Client: I have a 92-residue minibinder and its target, a STAS/SEC14 domain-containing protein from Bacteroidota.

The target sequence: MEVTIDDQDGVIMRRFSGEVCFEDMIESWNRLLTSYPNLKQYKGILTNFLEADIKHEDNNLNGIVEFLKGYLDQLKDLKIAIVMDTPMVTNTIIVGQRVKSLQIKPFSTVEAALQWIEN

The starting design: MLKVIRRVAEKIYKILLKILEEEEKAGGNPFVLIELRFLLELFKLVMERIDSFEKSKKKGKSKEELEEDFEIIVALMENAIEQLADFFERHN

Here is the predicted structure of the unmutated complex.
């Protein structure tokens, strides 16, 4: 598993490749929050899973929801786009429903996700 | 209310299938094809979640569980409609 975190044009890019588990997702969020202590100057965060093989585990959603609830003040004004090639849409929608103060949406292409973040 | 949502999702799904077929025959843009297949998945998920919801009423789910399931279905349909509209704006 590899993850890169960088930014371009006011959008922080989180790109995963290989087999990705819950702990990998949380660790990368911690890296992002450490590397970008002032999120207010950014428009959004784009998480790219197109090259990732995400492992399904029973409690991944609860853990992600609880993690995001711990950072609402930092994340609430950002658009968080999840780019995926798999039918993981339901999980993204569930997270959004459980953390309604955040703007989280799934997309199939980076282009579509960037357009949403910019608008 | 879910019956109406399911009927609308099914009609949109069939229209998108036809659009996908025409785009494939025209040797379409790979990104447009990927987005069309994704849109088809979104409306298929709405229909599948509605069907599962109707079955789970008989399985004795709590009122709280059924309310959450209903909210997720509405959110899935809202997301699908938004992405459909965005798709046509990007490609028209």
């Amino acid at each position: 598993m590899e993850v890169t975190i960088d930014d371009q044009d006011g959008v922080i890019m989180r790109r995963f490749s290989g087999e990705v588990c819950f702990e990998d997702m949380i660790e990368s969020w911690n890296r992002l929050l450490t590397s970008y202590p002032n999120l207010k100057q950014y428009k959004g965060i784009l998480t790219n899973f197109l090259e990732a093989d995400i492992k399904h585990e029973d409690n991944n959603l609860n853990g992600i929801v609880e993690f995001l609830k711990g950072y609402l003040d930092q994340l609430k004004d950002l658009k968080i786009a999840i780019v995926m090639d798999t039918p993981m849409v339901t999980n993204t929608i569930i997270v959004g429903q459980r953390v309604k103060s955040l703007q989280i949406k799934p997309f199939s292409t980076v282009e579509a996700a960037l357009q949403w973040i910019e608008n | 209310m879910l019956k109406v949502i399911r009927r609308v999702a099914e009609k949109i799904y069939k229209i998108l299938l036809k659009i996908l077929e025409e785009e494939e025959k025209a040797g379409g843009n790979p990104f447009v094809l990927i987005e069309l297949r994704f849109l088809l998945e979104l409306f298929k998920l709405v229909m599948e979640r509605i069907d599962s919801f109707e079955k789970s009423k008989k399985k004795g789910k709590s009122k709280e569980e059924l309310e959450e399931d209903f909210e997720i279905i509405v959110a899935l349909m809202e997301n699908a409609i938004e992405q459909l509209a965005d798709f046509f704006e990007r490609h028209n």

How does the binder sit?

Consultant: All structures here are computer models, and the effects on binding are predicted from them rather than measured. On binder helix 2, Phe38, Leu42 and Leu45 gather around target Val89. Phe38 also reaches target Phe107 and Ser108, and Glu35 lies against target Thr109.

Along binder helix 3, Ile72, Ala75, Leu76 and Asn79 cover the target's Ile93, Ile94, Gln97 and Pro106. Glu68 and Glu82 form salt bridges with target Arg98 and Lys105, respectively. Gln83 hydrogen-bonds to the target backbone at Pro106, and Arg90 rests on target Ala112 and Gln115.

Client: The first trial changes the binder by Leu45His and Glu71His. What happens?

Consultant: The modelled interface deteriorates. Leu45 lay against target Val89, while Glu71 only grazed target Gln97 and Lys100. The variant cannot be placed reliably. Polar histidine may be a poor partner for valine, though the two changes are not separated. The parent sequence, meaning the best design so far, stays as it is.

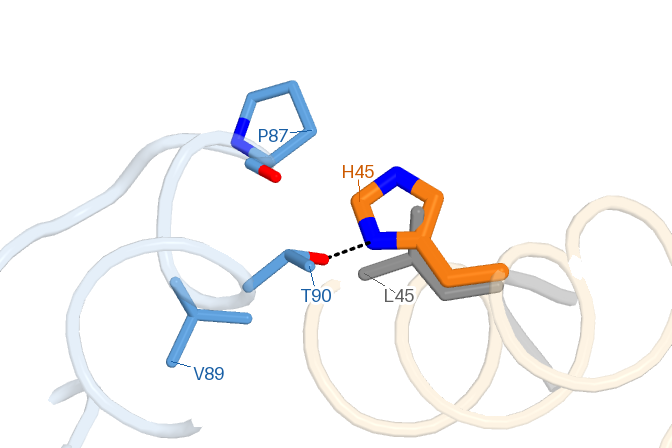
Leu45His near target Pro87, Val89 and Thr90, with the old side chain gray, the new one orange and target residues blue. The close-ups each come from a single predicted structure, whose polar contacts are dashed; the discussion ignores those that don't recur across predictions.

Client: What about Ile72Met?

Consultant: It underperforms in silico. Ile72 sat against target Ile94, and with methionine no dependable arrangement emerges. A compact, branched side chain probably fits that hydrophobic spot better than a long, flexible one.

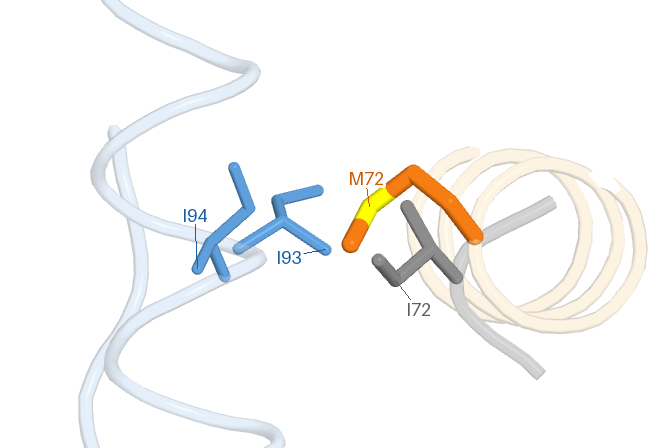
Ile72Met beside target Ile93 and Ile94.

Client: And Glu22Ala with Asp86Phe?

Consultant: The modelled interface improves, and both changes enter the parent sequence. Asp86 had no lasting target contact, whereas phenylalanine settles against target Phe107, Gln115 and Trp116. Binder Glu35 and Arg90 also gain hydrogen bonds to target Thr109 and Gln115. Covering that aromatic patch is the likely reason, since position 22 stays off the interface, but neither change appears alone.

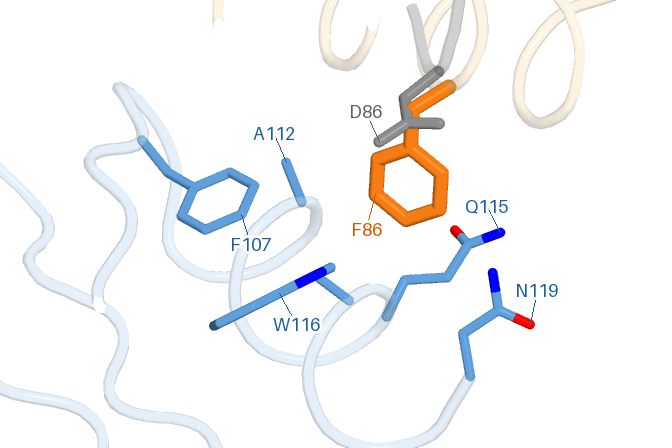
Asp86Phe with target Phe107, Gln115 and Trp116.

Client: How do Phe31Met, Arg49Lys, Glu68Ile and Gln83Glu fare together?

Consultant: They underperform badly in silico. The salt bridge to target Arg98 disappears, as do the two newly gained hydrogen bonds. Glu83 still touches target Phe107 but loses the bond to the Pro106 backbone, plausibly because a carboxylate cannot donate a hydrogen bond as glutamine's amide can. Positions 31 and 49 had only marginal contacts, though any of the four could contribute.

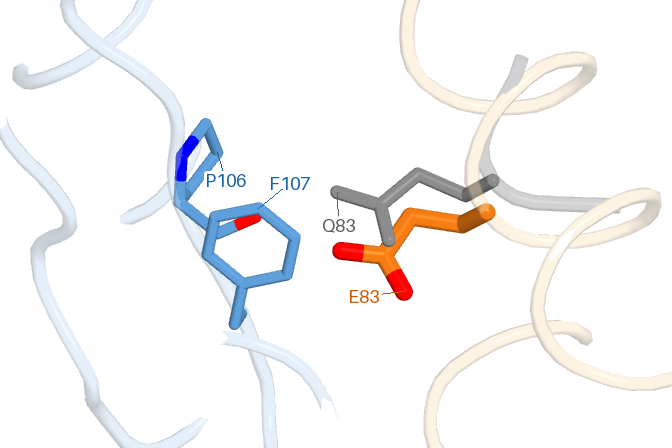
Gln83Glu beside target Pro106 and Phe107.

Client: What comes of Phe38Thr, Arg49Asn, Glu71Gln and Ala75Tyr?

Consultant: The modelled interface deteriorates sharply, and the binder's placement becomes uncertain. Threonine is probably too small to span target Val89, Phe107 and Ser108 as Phe38 did, and tyrosine may crowd target Gln97 where alanine fitted.

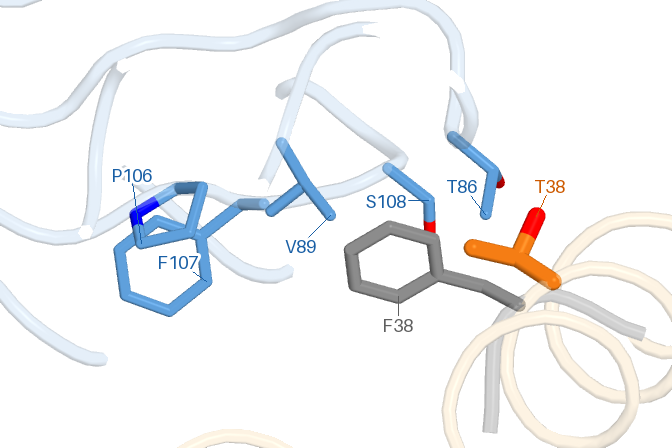
Phe38Thr facing target Val89, Phe107 and Ser108.

Client: Suppose the changes are Glu35Leu, Phe38Tyr, Asn79Phe and Gln83Trp.

Consultant: That variant heavily underperforms in silico, with no trustworthy docking. Leucine cannot keep Glu35's hydrogen bond to target Thr109, and two binder amides beside target Pro106 become bulky rings. Lost bonds and crowding are both plausible causes.

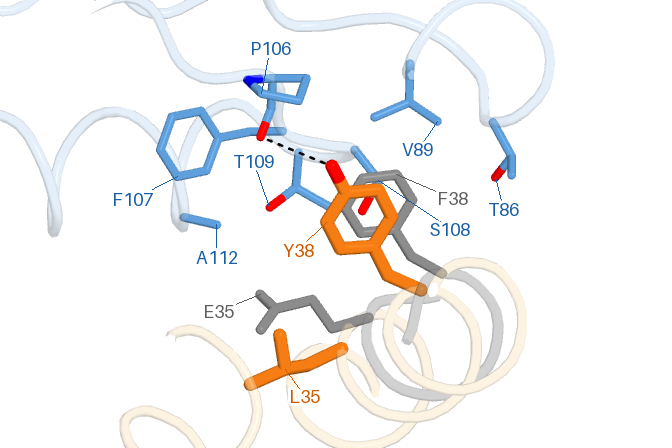
Phe38Tyr and Glu35Leu near target Val89, Phe107, Ser108 and Thr109.

Client: What do Glu41Arg and Glu89Asp do?

Consultant: The modelled interface is essentially unchanged, so neither is kept. Glu41 leaned on target Thr86, which arginine only brushes, and binder position 89 has no stable contact either way. The Thr86 contact seems to matter little.

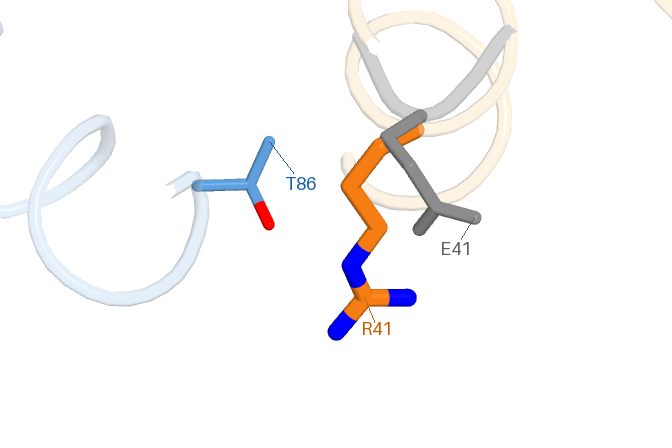
Glu41Arg beside target Thr86.

Client: And Phe38Tyr paired with Gln83Asn?

Consultant: The pair underperforms in silico. Tyrosine keeps the ring's contacts and adds target Asp85 and Thr86, but the shorter Asn83 loses the backbone bond to target Pro106. Binder Asn79 picks up a bond there, and polar links form to target Lys100 and Gln115. Meanwhile, binder Glu35 loses its hydrogen bond, and Leu45 and Arg90 lose packing against target Val89 and Gln115. The new contacts apparently fail to repay those losses.

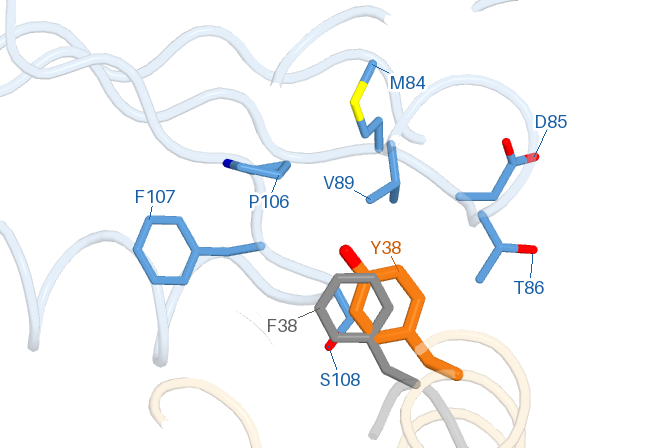
Phe38Tyr among target Asp85, Thr86, Val89, Phe107 and Ser108.

Client: What does Glu82Lys do alone?

Consultant: The modelled interface deteriorates severely. Glu82 formed a salt bridge with target Lys105, and the variant has no reliable bound position. Putting a positive charge opposite that lysine presumably turns attraction into repulsion.

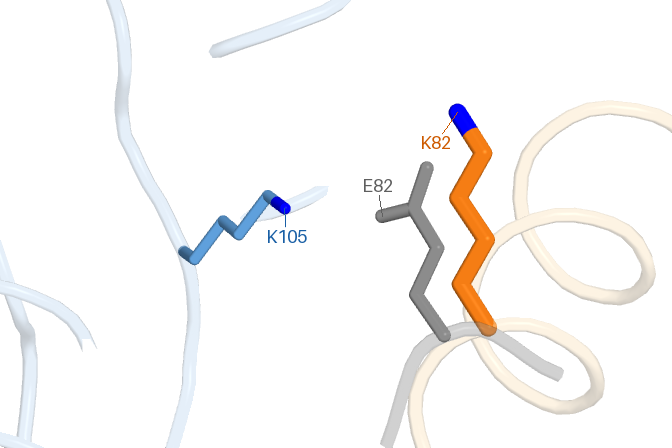
Glu82Lys opposite target Lys105.

Client: How about Arg90Thr?

Consultant: It underperforms in silico. Arginine lay across target Ala112 and Gln115 and hydrogen-bonded to the latter, which threonine scarcely reaches. Binder Glu35 also loses target Thr109, and Phe86 loses target Phe107, suggesting that the long side chain helps seat the wider interface.

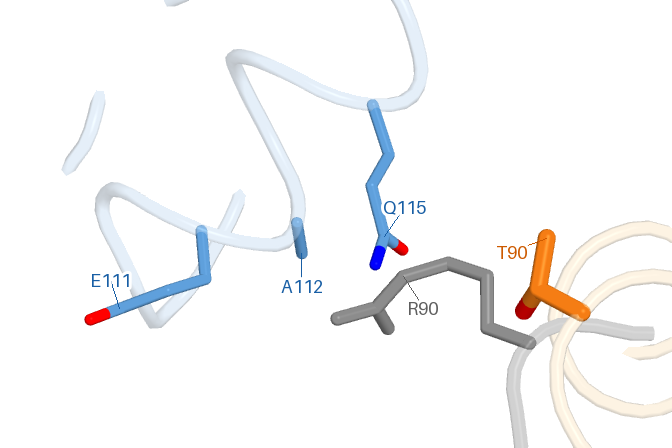
Arg90Thr near target Glu111, Ala112 and Gln115.

Client: And Phe31Ile?

Consultant: This outperforms the parent sequence in silico and is carried forward. Phenylalanine only skimmed target Thr109, while isoleucine rests against target Glu111. The smaller, branched side chain may fit this edge more closely, perhaps along the glutamate's carbon chain.

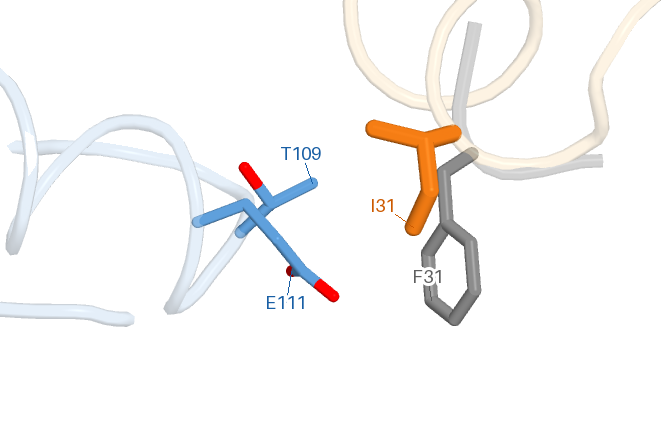
Phe31Ile beside target Thr109 and Glu111.

Client: What follows from Arg49Asn, Ala75Tyr, Gln83Trp and Phe86Leu?

Consultant: The modelled interface deteriorates greatly, leaving no clear placement. Tryptophan probably cannot reproduce Gln83's bond to target Pro106, and leucine offers no ring to target Phe107 and Trp116. Tyr75 may also be too large, so the blame cannot be assigned.

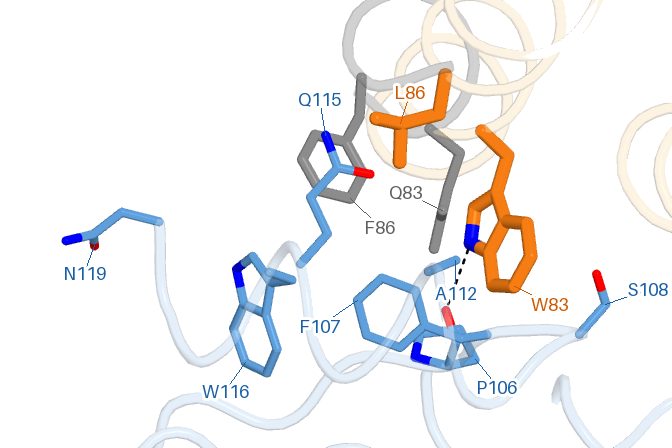
Gln83Trp and Phe86Leu with target Pro106, Phe107, Gln115 and Trp116.

Client: Where does Glu68Asp leave things?

Consultant: About level in silico, and the parent sequence keeps glutamate. The shorter aspartate loses the salt bridge to target Arg98 at no evident cost, so that bridge appears dispensable.

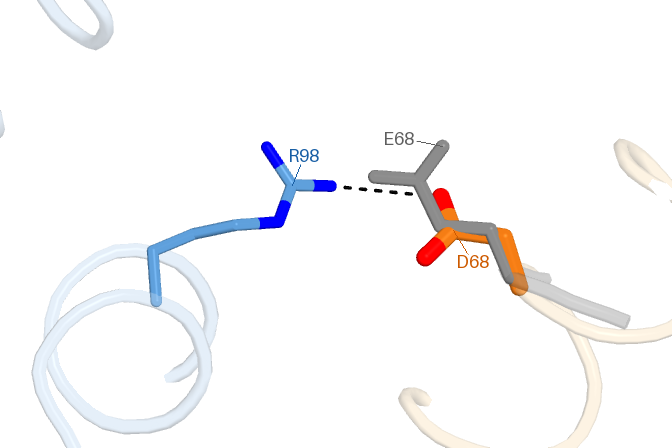
Glu68Asp near target Arg98.

Client: What is the result of Val8Asp?

Consultant: It underperforms in silico by a wide margin, and the binder cannot be positioned with confidence. Contacts do not explain this, because Val8, on helix 1, had no persistent contact with the target. A charge there might disturb the packing of the binder's own helices.

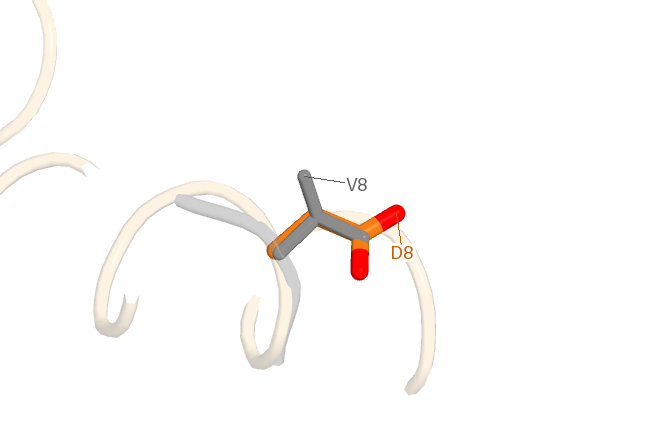
Val8Asp, with the variant laid onto the earlier design's pose and no target residue close enough to draw.

Client: What about Phe38Tyr, Leu45Trp, Glu71Phe and Phe86Lys?

Consultant: The modelled interface deteriorates steeply, and no convincing complex emerges. Both Phe38 and Leu45 touched target Val89, so enlarging them may crowd it. Lysine also replaces the ring that covered target Phe107 and Trp116 with a charge. These remain inferences from a combined trial.

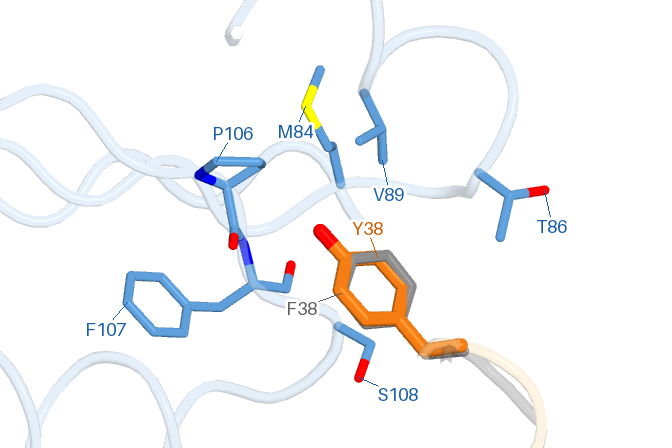
Phe38Tyr near target Val89, Pro106, Phe107 and Ser108.

Client: How does Glu71Ala with Glu82Gln turn out?

Consultant: It strongly underperforms in silico. Position 71 just grazes target Gln97 before and after, while position 82 trades its salt bridge with target Lys105 for a hydrogen bond. Taken with Glu82Lys, this suggests that the negative charge itself matters, although Glu71Ala could share the cost.

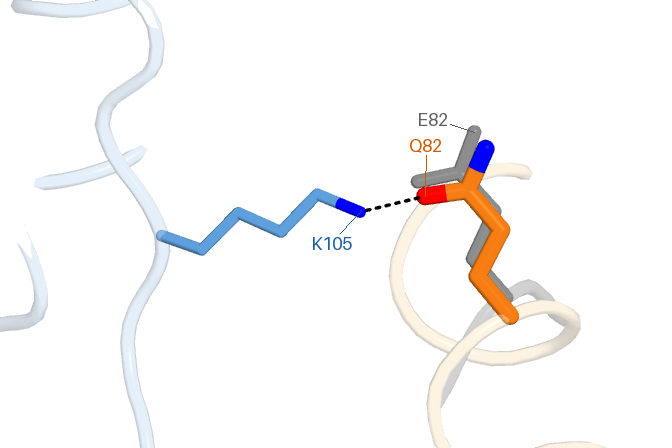
Glu82Gln opposite target Lys105.

Client: And Asn79Lys?

Consultant: Here the modelled interface deteriorates drastically. Asparagine touched target Ile93 and Pro106, and lysine keeps only Ile93. Binder Gln83 loses its packing against target Phe107, though Ile34 gains contact with target Ser108. A long, positive side chain probably suits this largely nonpolar spot poorly, especially with target Lys105 adjoining Pro106.

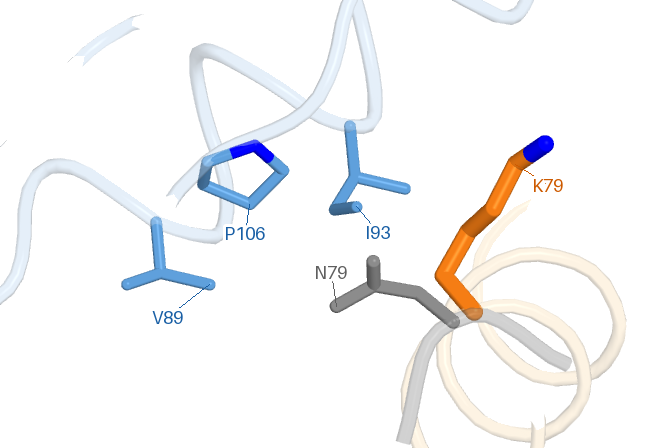
Asn79Lys among target Val89, Ile93 and Pro106.

Client: What happens with Arg7Lys, Leu40Val, Leu42Asn and Glu89Gln?

Consultant: The variant outperforms the parent sequence in silico, and all four changes are kept. Binder positions 7, 40 and 89 make no lasting target contact before or after. Asn42 only brushes target Val89, where leucine sat snugly, while binder Ile34 gains contact with target Ser108. Helix 2 may settle differently, but the contacts do not clearly explain the gain.

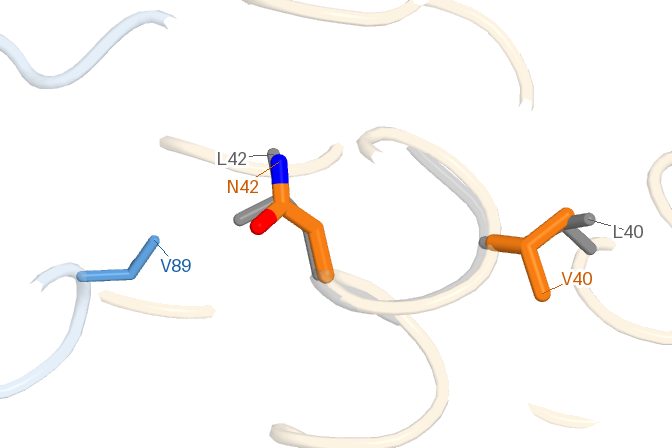
Leu42Asn and Leu40Val with target Val89.

Client: Which design comes out best overall?

Consultant: The one from that trial: MLKVIRKVAEKIYKILLKILEAEEKAGGNPIVLIELRFLVENFKLVMERIDSFEKSKKKGKSKEELEEDFEIIVALMENAIEQLAFFFQRHN

It carries Arg7Lys, Glu22Ala, Phe31Ile, Leu40Val, Leu42Asn, Asp86Phe and Glu89Gln. It far outperforms the starting design in silico, and its interface is predicted with confidence.

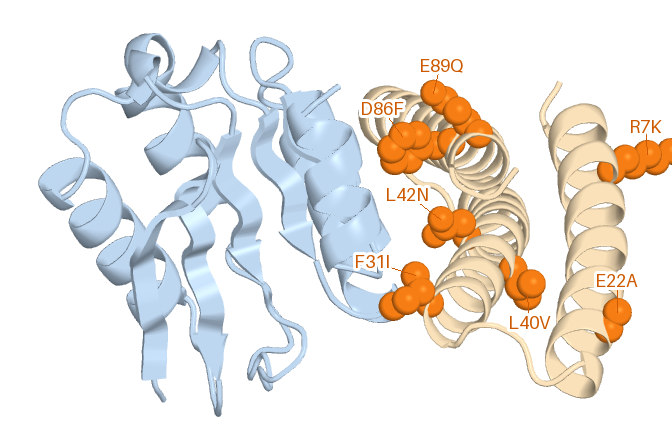
The whole final complex, with the target pale blue, the binder pale orange and side chains that differ from the start as orange spheres.

Client: So what does this target want from a binder?

Consultant: The predictions favor well-fitted hydrophobic side chains: Phe38 and Leu45 around target Val89, Ile72 and Leu76 on target Ile94 and Ile93, and Phe86 against target Phe107 and Trp116. At the edge, they prefer isoleucine to phenylalanine at binder position 31. Support for positions 38, 45 and 86 comes from combined changes, and for Leu76 from contacts alone.

They also favor specific polar partners: a negative Glu82 for target Lys105, a small neutral Asn79 beside target Pro106, Gln83 reaching that proline's backbone, and a long Arg90 at target Gln115. The binder's contacts from positions 41, 42 and 68 look more negotiable.

On the same predictions, avoid removing the charge at binder position 82, placing lysine at 79 or methionine at 72, shortening 83 or 90, adding several bulky rings at once, or putting aspartate at position 8, even though it lies away from the target.